The target was a methyltransferase from Nonomuraea.

Target sequence: MVRHAHAARHRAHRPLGLHRAVRPPLYDYLARKPESSTLFDDYMAARAVPFTEGLSERYAFPATGTMVDVAGGKGHILATVLRANPGLRGVLMDLEHVVDHARQALAEEGLAERTEVVAGDFFAAVPSGGDVYLLASILHNWDDEDCVKILTNVRTAMNPGGRVLILEVVLPDDERPHLGKDIDLRMLAIFNGGAERSRDEYAALLGRAGLAMSDVVELGSGASLIEARQR

Starting minibinder sequence: NIEADIIFIRLMNAFPNVMGYPDLDKMRKVLKMLKEFKERLEAGTEDNSEIISTLKIMIKLLEPFLKELEEEAARQ

All structures and binding outcomes described here were computed rather than measured.

The first trial evaluated Y21L with L61S. This binder was predicted to bind far more weakly than the starting design, which remained the current lead. Binder Y21, in a loop, had hydrogen-bonded to target R20, while L61 on helix 3 had rested against target S36, L39 and F40. The variant could not be placed reliably on the target, but losing either the tyrosine hydroxyl or the leucine's hydrophobic surface could have been costly.

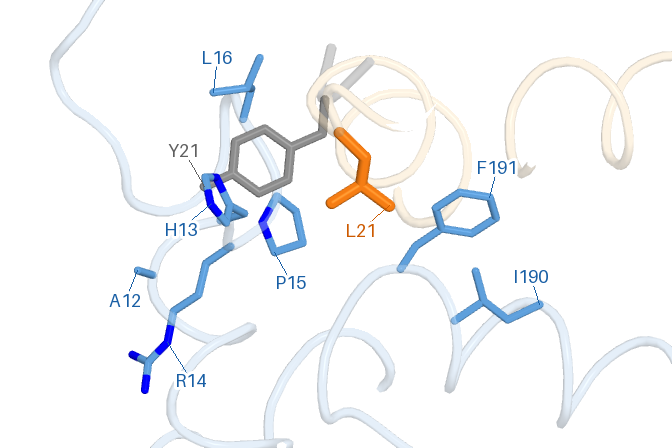
Y21L, overlaid on the earlier design's pose near target R14, L16 and F191, with the old side chain gray, the new one orange and target residues blue. These views use one predicted model apiece and draw its polar contacts as dashes; the text counts only contacts that most of the models share.

Variant L61F/E68V behaved as a severely compromised binder in the predictions, with no dependable binding pose. Both mutations lay on helix 3. Phenylalanine may have crowded the site beside target L39 and F40, and valine could not reproduce the salt bridge from binder E68 to target R32.

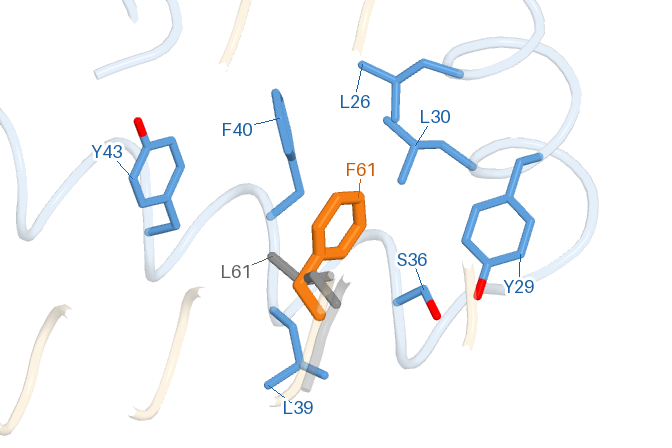
L61F among target S36, L39, F40 and Y43.

With L11A and L61K, predicted binding weakened sharply, and the pose was again uncertain. Binder L11 on helix 1 had made no consistent target contact, although it may have supported the fold. Placing a charged lysine against hydrophobic target L39 and F40 seemed the likelier liability.

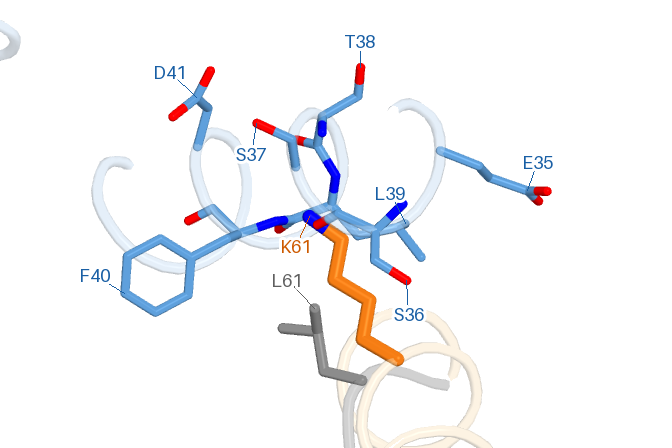
L61K, overlaid on the earlier design's pose beside target S36, L39 and F40.

When the binder carried M12P and F65L, its computed affinity fell steeply. Binder M12 on helix 1 had contacted target Y43, R47 and P50, with a backbone hydrogen bond to Y43, and F65 on helix 3 had lain against target L26 and Y29. No reliable complex emerged. Proline, which lacks a backbone amide hydrogen, may have distorted helix 1, while leucine offered less packing surface than phenylalanine.

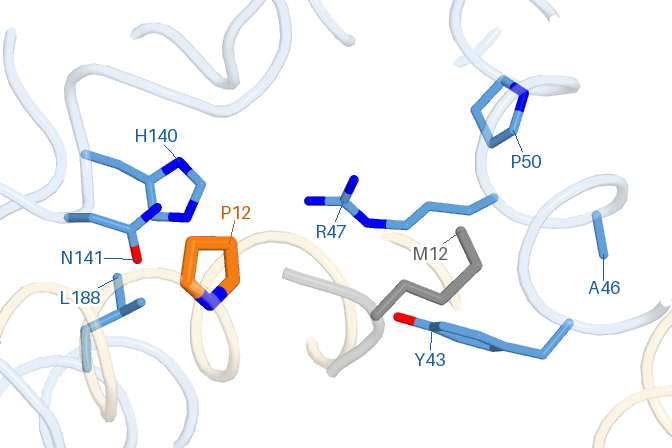
M12P, overlaid on the earlier design's pose near target Y43, R47 and P50.

Introducing R10K and K29Y left predicted affinity about unchanged, and the pair was not kept. On helix 1, lysine preserved the arginine's salt bridge to target E196 and added one to target D182. On helix 2, binder Y29 packed against and hydrogen-bonded to target D184, where K29 had lacked a regular partner. The extra contacts brought no evident benefit.

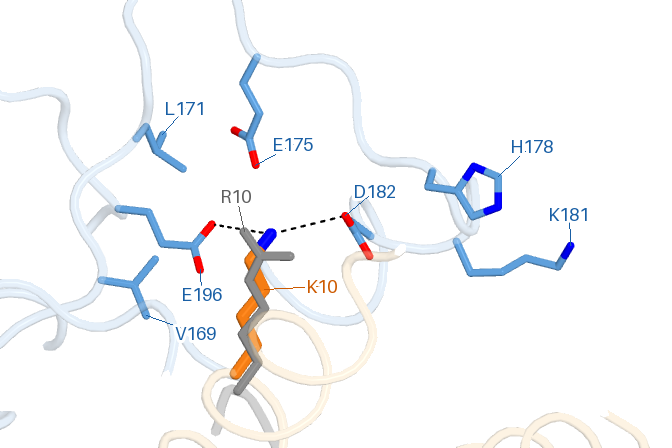
R10K near target V169, D182 and E196.

The binder with L11I and K60H was a weaker predicted hit than the current lead. Binder I11 gained a contact with target L188, but H60 on helix 3 only grazed target L39, against which the longer lysine had packed. Helix 1 also gained contacts with target F51 and A46 while losing those from binder D5 to target S221 and from I6 to target G222. Either set of losses might have outweighed the gains.

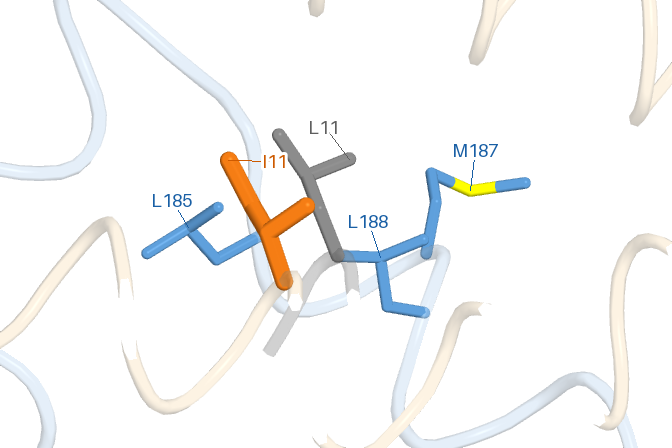
L11I beside target L185, M187 and L188.

The next trial evaluated M33I with F65Y. This binder was expected to bind about as strongly as the current lead and did not replace it. Isoleucine on helix 2 gave up the methionine's contact with target M187, whereas binder Y65 preserved the aromatic packing against target L26 and Y29. Binder E68 gained a salt bridge to target K33. The mutations may have been individually neutral or may have offset each other.

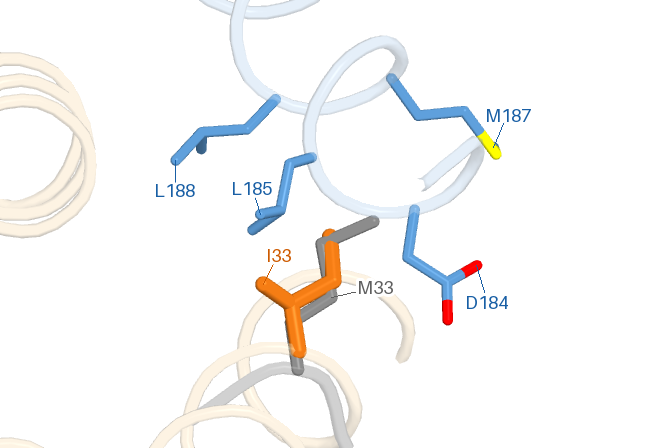
M33I near target D184, M187 and L188.

Variant K26R/M58L was predicted to behave much like the current lead and was set aside. Binder K26 on helix 2 had contacted target I190 and F191 and hydrogen-bonded to the I190 backbone. Arginine maintained none of these interactions, suggesting that they contributed little. On helix 3, leucine took over the methionine's hydrophobic contact with target Y43.

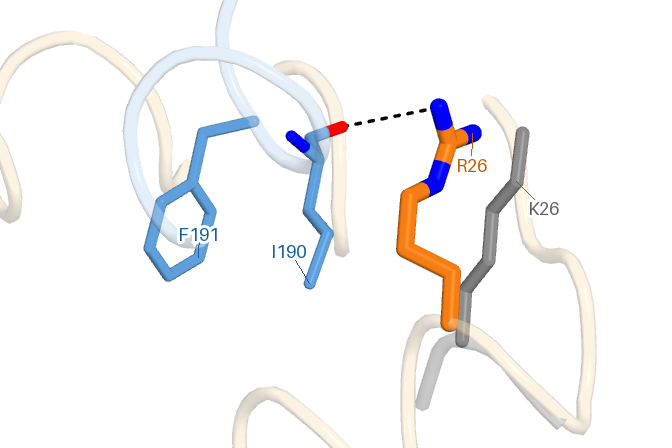
K26R near target I190 and F191.

With E3I and I9L, both on helix 1, modelled binding weakened greatly. Binder E3 had contacted target L179, and I9 had sat among target P50, V169 and A223. That nonpolar site may have required isoleucine's particular branching, or the loss of charge at binder position 3 may have mattered. Without a trustworthy pose, the contacts could not settle the cause.

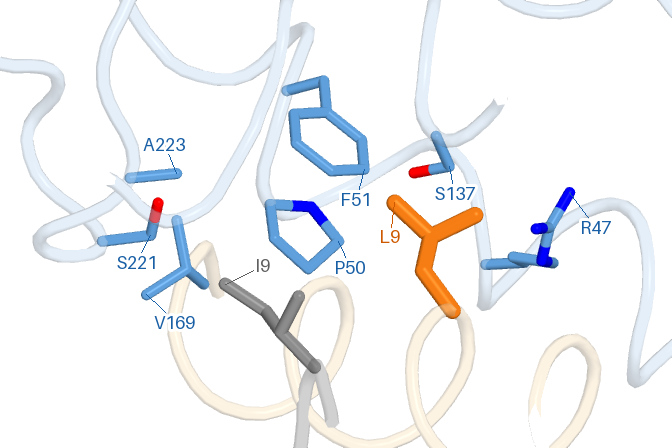
I9L, overlaid on the earlier design's pose among target P50, V169 and A223.

When the binder carried E3R and M58A, its predicted affinity fell. Arginine lost the contact with target L179, and nearby binder D5 and I6 lost theirs with target S221 and G222. Alanine still touched target Y43, which binder T54 and L61 now also reached. Looser anchoring at the start of helix 1, or thinner coverage of target Y43 by the small alanine, could have explained the decline.

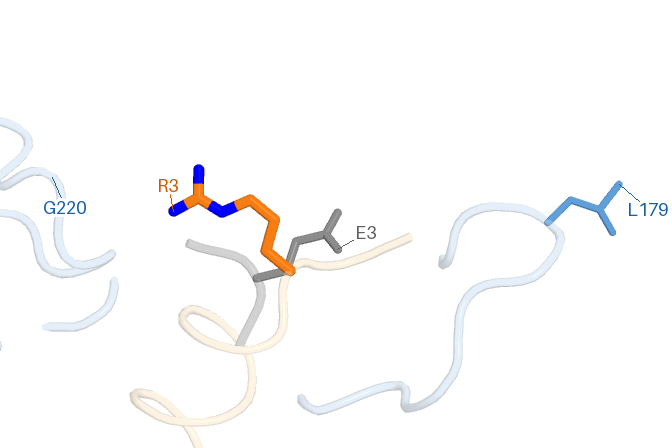
E3R near target L179 and G220.

Introducing I7V and F65Y raised predicted affinity, and this variant became the current lead. On helix 1, binder I7 had only brushed target L179 and G180, and valine made similarly marginal contact with target D182 and L185. Binder Y65 lay against target L26 and Y29, as phenylalanine had. These contacts did not explain the gain, and because F65Y had been neutral alongside M33I, neither mutation could be credited alone.

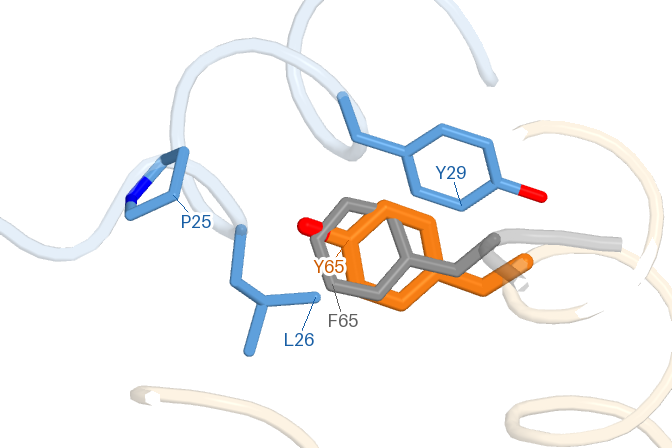
F65Y beside target P25, L26 and Y29.

The binder with I2Q and R10W was computed to be a weaker hit than the current lead. At the start of helix 1, glutamine lost the isoleucine's contact with target G222. Tryptophan packed against target V169, L171, A189 and E196 but could not form the arginine's salt bridge to E196, and the pose shifted. Nonpolar packing may have been a poor substitute for that charge pair, even though binder R10 had sat close to the like-charged target R186.

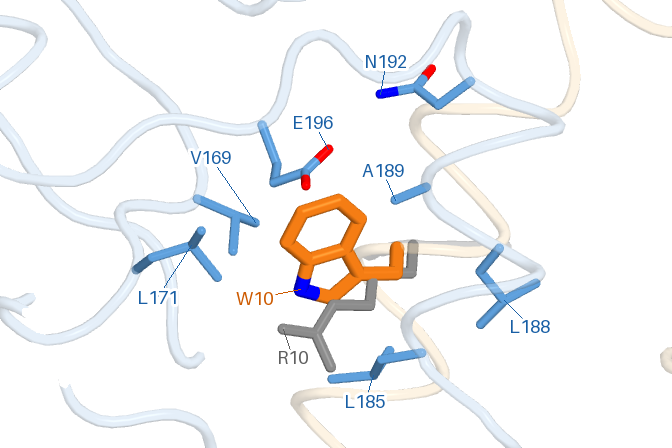
R10W among target V169, L171, A189 and E196.

A further trial evaluated R10K with L61Y. This binder was predicted to bind far more weakly than the current lead and had no well-defined pose. R10K had been tolerated earlier alongside K29Y, so suspicion fell on binder position 61, where leucine had contacted target S36, L39, F40 and Y43. Serine, phenylalanine, lysine and tyrosine there had each accompanied a large loss, consistent with a site requiring both hydrophobicity and leucine's size.

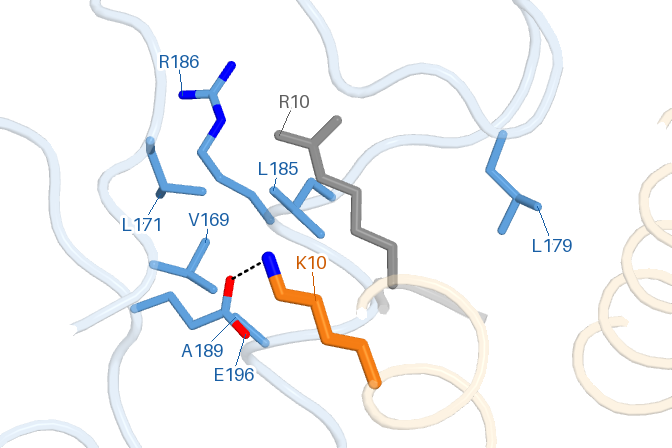
R10K near target L185, R186 and E196.

Variant D5R/P16E behaved as an improved binder in the predictions and became the current lead. Both mutations lay on helix 1. Binder R5 kept the aspartate's contact with target S221 and added a hydrogen bond to the backbone of target G220. Whereas binder P16 had touched target M1, E16 packed against target Y43 and R47, hydrogen-bonding to the first and forming a salt bridge with the second. These polar pairings, perhaps helped by removing a proline from the helix, apparently outweighed the loss of binder M12's backbone hydrogen bond to target Y43 and of packing by binder F8 and M12 against target P50. The share of each mutation was unresolved.

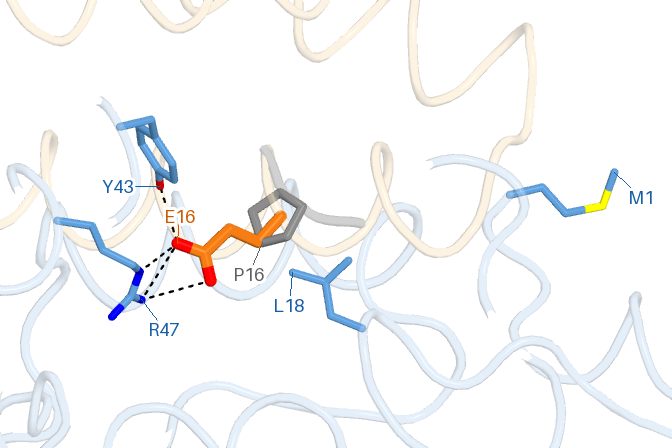
P16E near target M1, Y43 and R47.

With L11M and K26V, predicted binding held steady, and the current lead was retained. Binder M11 reached target L185, where leucine had made no lasting contact. Binder position 26 exchanged a faint contact with target N192 for one with target L188, again appearing peripheral. Binder R10 and M12 gained some packing and Y21 lost some, with no clear net effect.

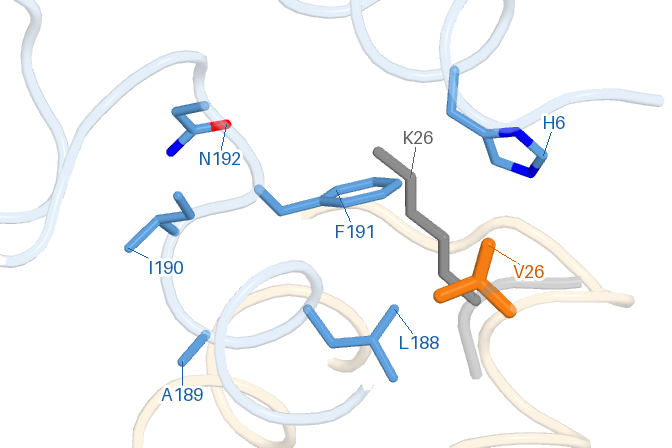
K26V near target L188, F191 and N192.

The best design overall carried D5R, I7V, P16E and F65Y. It was predicted to bind far better than the starting design, and its interface was modelled with confidence.

Final sequence: NIEARIVFIRLMNAFENVMGYPDLDKMRKVLKMLKEFKERLEAGTEDNSEIISTLKIMIKLLEPYLKELEEEAARQ

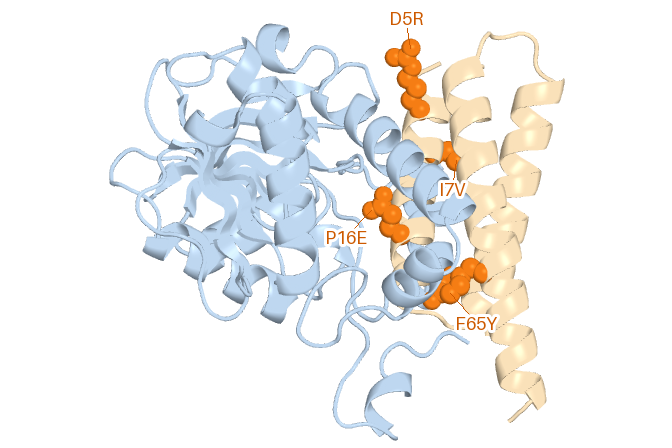
The whole final complex, with the target pale blue, the binder pale orange and the side chains changed by D5R, I7V, P16E and F65Y as orange spheres.

Taken together, the predictions favored an interface carried by binder helices 1 and 3, although the pairing of mutations made each positional preference an inference. On helix 1, they favored isoleucine at position 9 against target P50, V169 and A223, a positive charge at 10 facing target E196, and methionine at 12 beside target Y43 and R47. They also favored combining a long hydrogen-bond donor at 5, reaching the target G220 backbone, with an acidic side chain at 16 for target Y43 and R47.

On helix 3, the clearest preference was for leucine at 61 against target S36, L39 and F40. Around it, the favored design placed a sizeable hydrophobic residue at 58 on target Y43, lysine at 60 along target L39, an aromatic ring at 65 against target L26 and Y29, and glutamate at 68 opposite target R32 and K33. Contacts from helix 2 appeared largely dispensable. The predictions argued against changing the size or polarity of binder L61, putting proline into helix 1, removing the salt bridges at positions 10 and 68, or loosening the binder's N-terminal contacts with target L179, S221 and G222.